User: The target is a DUF336-domain-containing protein from Aureobasidium, possibly just one domain of it.

Target sequence: MAATRLLPILSLDAAKVASEASQQKAEEIGVDVNIAIVDSTLQLLHFARMTNAKLTSVDIAINKAFTAAGHRVPTSNYNTPTFFPGGMGFGIQYTNGGRFCTLTGGVPIVIDGVVVGAMGVSSGTAEQDVEIAETGIKAMNTLIKRTQGPRL

Starting nanobody: QVQLVESGGGLVQAGGSLRLSCAASGRTISDYAVGWFRQAPGKEREFVAAISEDGDSTYYADSVKGRFTISRDNAKNTVYLQMNSLKPEDTAVYYCAAQFVADRVSPRFIALYWGQGTQVTVSS

Folding the sequences together gives this model.
Amino acid sequence: MAATRLLPILSLDAAKVASEASQQKAEEIGVDVNIAIVDSTLQLLHFARMTNAKLTSVDIAINKAFTAAGHRVPTSNYNTPTFFPGGMGFGIQYTNGGRFCTLTGGVPIVIDGVVVGAMGVSSGTAEQDVEIAETGIKAMNTLIKRTQGPRL
Amino acid sequence: QVQLVESGGGLVQAGGSLRLSCAASGRTISDYAVGWFRQAPGKEREFVAAISEDGDSTYYADSVKGRFTISRDNAKNTVYLQMNSLKPEDTAVYYCAAQFVADRVSPRFIALYWGQGTQVTVSS
Repeated sequence: MAATRLLPILSLDAAKVASEASQQKAEEIGVDVNIAIVDSTLQLLHFARMTNAKLTSVDIAINKAFTAAGHRVPTSNYNTPTFFPGGMGFGIQYTNGGRFCTLTGGVPIVIDGVVVGAMGVSSGTAEQDVEIAETGIKAMNTLIKRTQGPRL
Repeated sequence: QVQLVESGGGLVQAGGSLRLSCAASGRTISDYAVGWFRQAPGKEREFVAAISEDGDSTYYADSVKGRFTISRDNAKNTVYLQMNSLKPEDTAVYYCAAQFVADRVSPRFIALYWGQGTQVTVSS
């Protein structure tokens, strides 16, 4: 039994690839968004604000990324009556200094079966935010496959 | 976000067969690795089988290996679980789940999106 273990950390280079692909998808859709990427330490690794993204959505994007990475699930999982006023989980959004975000648009980044971070997108509709996030993550994973070759 | 709907469950005699379907909407299923899980009453949800987004990698729990086959049909945006030689202990609610992009599937499948489940009951 080892007293410690290794924790993989998403690289800035990979985050830049994901962010650029997400920005291109947002341009195709016709919406400017905020794109936040945290690593597995829950710290902000990369942030992009497209020119016309809503300013109040800067913190929202960051909190979506924080939440998705920390709980290892999409933030859409918290858009249910449990987490609305009157539900048992309503208070969760007041934890973590108010950074726990129950709004759709936070998506975990999974590499080799491990959550290594997350992307949060805000300023679009819920569906646009998720599509933009997933597009960026997919582009990053595709590039990783090409540069690392087939897995054994 | 992808939405998953399971179908094909029902009542079947021991030794029989069923084919479960996991139909996707909102996004193409080809962007996701898909796994099947099951939960019997009073038990924890357990992994059954998974298939990678390109279909090149599959993995089966030991309890179903050789009896169950996971497959995908790109034309129908659907993943299937063919269940043969069914046993009473296979009785459970079966759920499909999607993992965003995976190179290799394993029992450490990290389900991001879940379906609602379909009941399978195997009578002796």

Where does this binder sit?

Expert: It is modelled against a target helix bearing E134, I137, K138 and K145, and the neighboring strands and loops around P74, P108 and V115. Its CDR1 and CDR2 loops supply salt bridges, while CDR3 provides most of the nonpolar contact. Residues are numbered sequentially along each chain, without an antibody scheme. All structures and outcomes here are computed, not measured.

User: What does F100M+V101G do to the binder?

Expert: The mutant is predicted to bind more weakly than the start. In CDR3, F100 originally rests against target E134, I137 and K138, and V101 against K138 and N141. The mutant cannot be placed reliably, so its contacts are unknown.

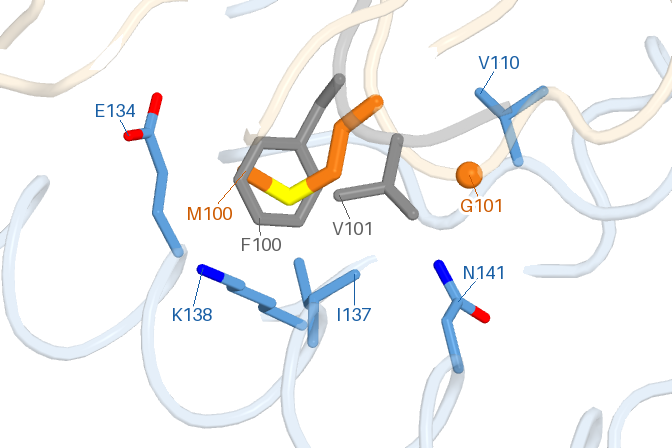
F100M+V101G near target E134, I137, K138 and N141, with old side chains gray, new ones orange and target residues blue. The close-ups each come from a single predicted structure, whose polar contacts are dashed; some don't hold up in repeat predictions, and the text doesn't count them.

User: What about E53D+F100L+V101W?

Expert: This too is predicted to bind more weakly. It shortens CDR2's E53, which pairs with target K145, and reshapes both CDR3 side chains against the helix. No dependable arrangement emerges, and no single substitution can be blamed.

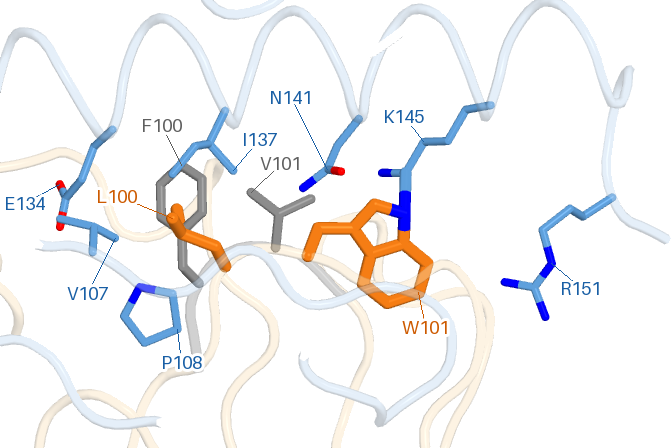
F100L and V101W beside target E134, I137, N141 and K145.

User: And F100S alone?

Expert: Weaker binding is predicted, with an uncertain placement. Small, polar serine probably cannot cover target I137 and the carbon stretches of E134 and K138 as phenylalanine does.

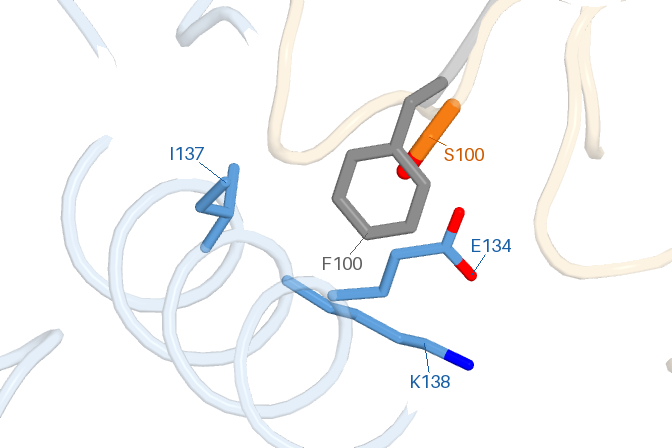
F100S laid onto the earlier pose, with target E134, I137 and K138.

User: How does D31E fare?

Expert: It is expected to bind more weakly. D31 in CDR1 forms a salt bridge with target K138. Glutamate keeps the charge but reaches farther, so length may matter, though there is no trustworthy mutant structure to confirm that.

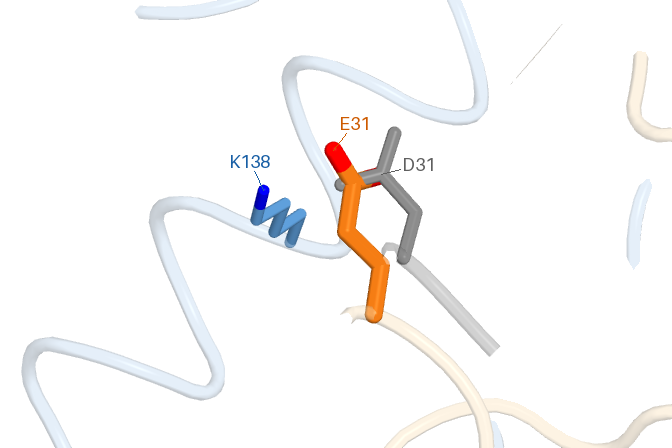
D31E beside target K138.

User: What happens with D31Y+Q99T+F100E?

Expert: The prediction is weaker binding, without a settled position. The mutant removes the acid facing target K138, alters CDR3's Q99, which only grazes target V110, and puts a negative charge near target E134. Either charge change could plausibly hurt.

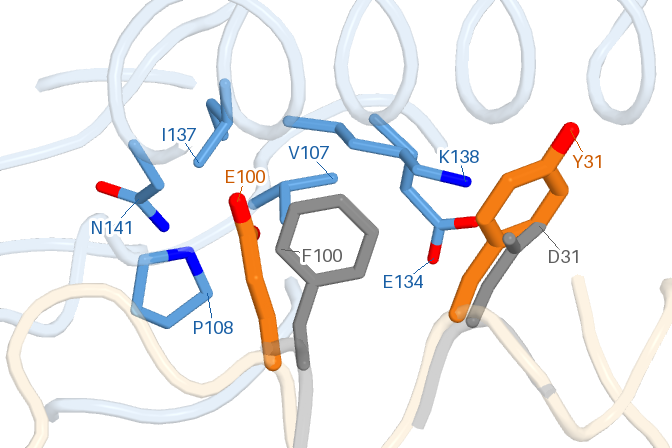
D31Y and F100E laid onto the earlier pose, near target E134, I137 and K138.

User: And R27D+Q99H+L112F?

Expert: This mutant is predicted to bind more weakly. R27 in CDR1 touches target E131 and pairs with E134, while L112 in CDR3 lies against target P74 and P108. Aspartate may be repelled by those glutamates, but the new contacts are unresolved and the substitutions come together.

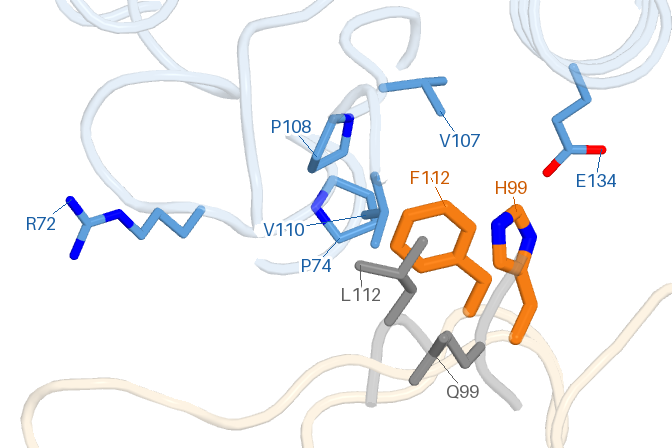
Q99H and L112F near target P74, P108 and V110.

User: What does Y113L do?

Expert: It weakens predicted binding. Y113 in CDR3 leans on target P74 and hydrogen-bonds to E134. Leucine cannot make that bond, a likely cost, although the mutant's placement is uncertain.

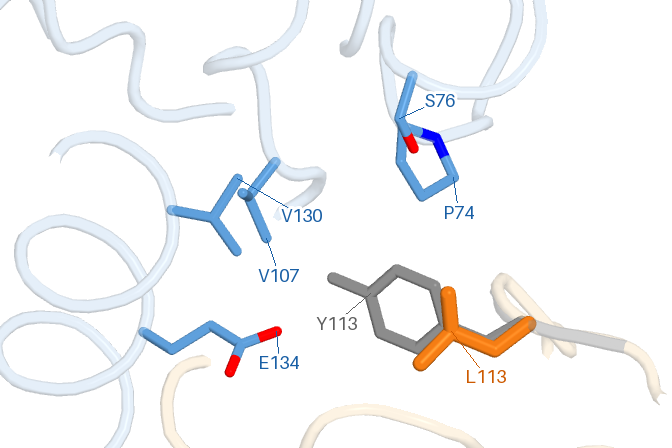
Y113L laid onto the earlier pose, near target P74 and E134.

User: How about R27K+F100M?

Expert: It is predicted to bind more weakly, so the start remains the running best. Lysine keeps the charge facing target E134, and methionine stays nonpolar where F100 meets target I137. With no reliable model of the complex, contacts do not explain the loss.

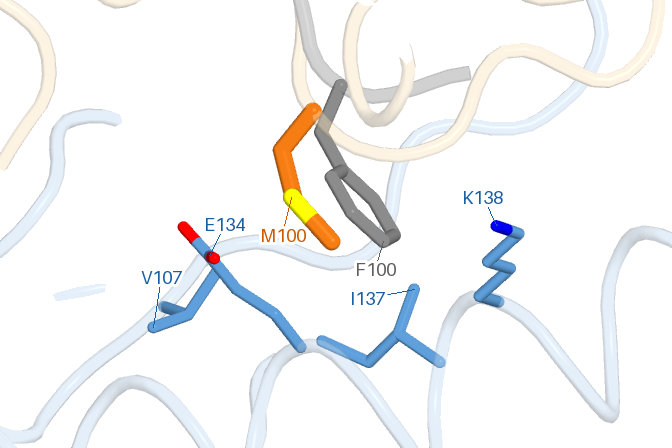
F100M near target V107, E134, I137 and K138.

User: And I110Y?

Expert: This mutant is predicted to bind more tightly and becomes the running best. In CDR3, isoleucine touches target G113, V114 and V115. Tyrosine keeps G113 and V115, reaches target V110 and R72, and hydrogen-bonds to the R72 backbone. A longer ring with a polar tip seems to suit this nonpolar patch edged by backbone. Elsewhere, binder Q1, F100 and V101 lose contact with target V130, K138 and N141, respectively.

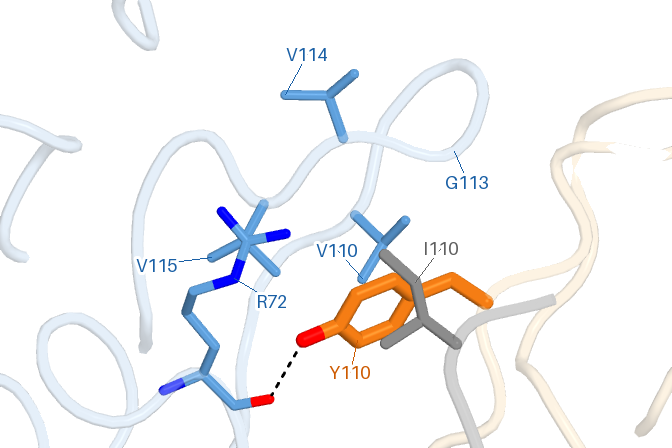
I110Y among target R72, V110, G113, V114 and V115.

User: With I110Y carried forward, what does Y32N+F100Y+Y113F do?

Expert: It is predicted to bind far more weakly, with no clear placement. Y32 in CDR1 and Y113 both hydrogen-bond to target E134, and the mutant shortens one and strips the other's hydroxyl. It also adds a hydroxyl where F100 meets target V107, E134 and I137. Any of these could contribute.

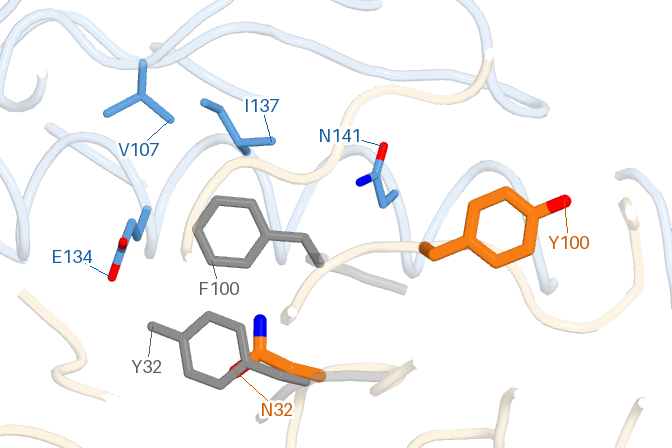
Y32N and F100Y laid onto the earlier pose, near target V107, E134 and I137.

User: What about Y32D by itself?

Expert: Predicted binding is far weaker than for the running best. Aspartate replaces a hydrogen-bond donor to target E134 with a like charge. Repulsion is a reasonable inference, though the new contacts cannot be established.

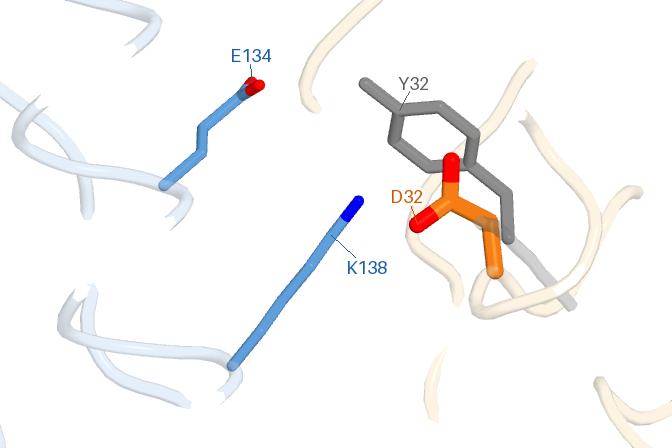
Y32D beside target E134 and K138.

User: And F100M by itself?

Expert: It is predicted to bind more tightly and joins I110Y in the running best. Methionine keeps contact with target E134 and I137 but leaves V107. Binder Y32 now nestles against target E134, E53 pairs with K138, and V101 regains N141, while binder Y110 stops leaning on target R72. A flexible nonpolar chain may let its neighbors settle. The earlier F100M mutants carry other substitutions and lack I110Y, and either difference could explain the contrast.

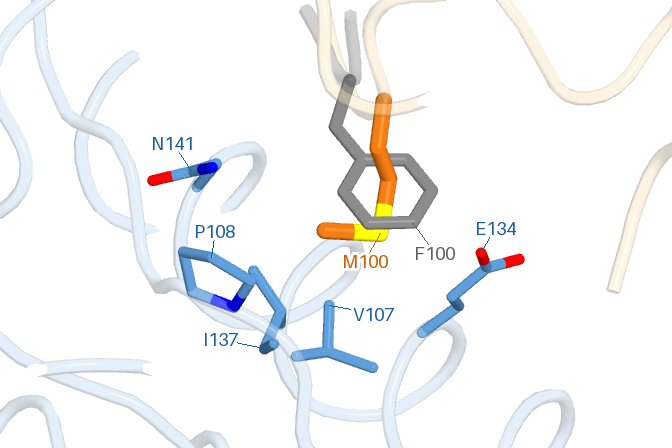
F100M near target V107, E134, I137 and N141.

User: What comes of V101G+R108N+A111G?

Expert: Tighter binding is predicted, and all three CDR3 substitutions are kept. V101 touches target I137, K138 and N141, whereas glycine hydrogen-bonds through its backbone to target K145. N108 retains arginine's hydrogen bond to the target D112 backbone but loses its salt bridge and packing there. Binder position 111 has no lasting contact before or after. The glycines may let the loop adjust, but the contacts alone do not explain the gain or assign credit.

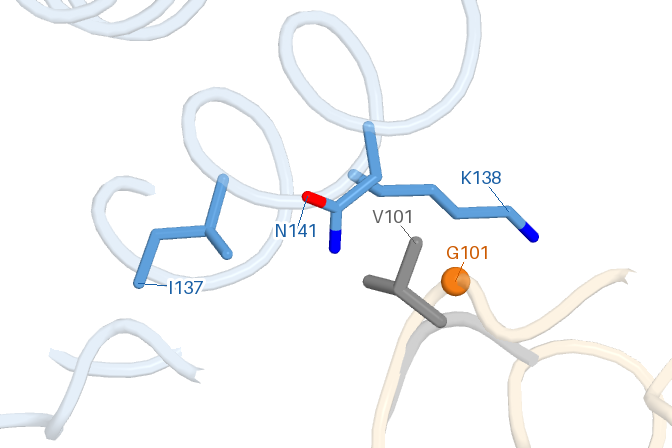
V101G beside target I137, K138 and N141.

User: How does E53G+Y110E compare?

Expert: It is expected to bind far more weakly than the running best, and its position is unresolved. Glycine removes E53's salt bridge to target K138. Glutamate puts a charge where tyrosine covers target V110, G113 and V115 and bonds to the R72 backbone. Both changes look costly, but their shares are unknown.

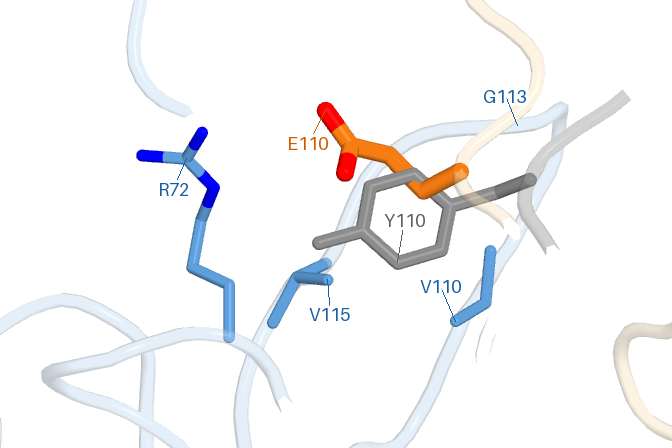
Y110E near target R72, V110, G113 and V115.

User: And E53D+D103F?

Expert: This mutant is predicted to bind more tightly and becomes the running best. D53 preserves the salt bridge to target K138. In CDR3, D103 touches target K145, while phenylalanine also reaches I144. Binder D54 gains a salt bridge to target K145, Q99 settles against target V110, and the M100 backbone hydrogen-bonds to target N141. The ring may cover nonpolar helix surface while D54 satisfies the lysine's charge, though neither substitution is isolated.

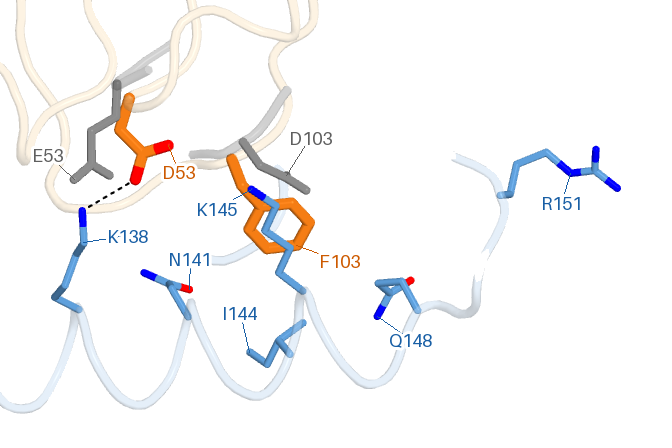
E53D+D103F near target K138, N141, I144 and K145.

User: Which design is best overall?

Expert: The one carrying E53D+F100M+V101G+D103F+R108N+I110Y+A111G. It is predicted to bind far more tightly than the start, with a confidently modelled interface.

Final sequence: QVQLVESGGGLVQAGGSLRLSCAASGRTISDYAVGWFRQAPGKEREFVAAISDDGDSTYYADSVKGRFTISRDNAKNTVYLQMNSLKPEDTAVYYCAAQMGAFRVSPNFYGLYWGQGTQVTVSS

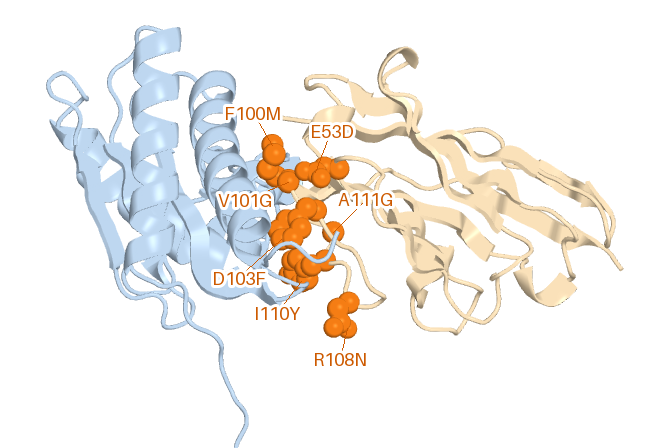
The final complex, with the target pale blue, the binder pale orange and side chains that differ from the start as orange spheres.

User: What does this target want from a binder?

Expert: The predictions favor polar partners for the helix's charges: binder R27, Y32 and Y113 around target E134, and the acids D31, D53 and D54 facing target K138 and K145.

They also favor nonpolar coverage from CDR3. The clearest cases, each supported by a single substitution, are tyrosine at binder 110, spanning target V115 to the R72 backbone, and, with it present, methionine at 100 against target I137. Binder L112 covers target P74 and P108. Phenylalanine at binder 103, against target I144, and glycine at 101 are supported only in combinations.

The predictions argue against serine at binder 100, glutamate at 31, aspartate at 32 and leucine at 113. Acids at binder 27, 100 or 110 also look unfavorable, though that evidence comes from mutants with several substitutions.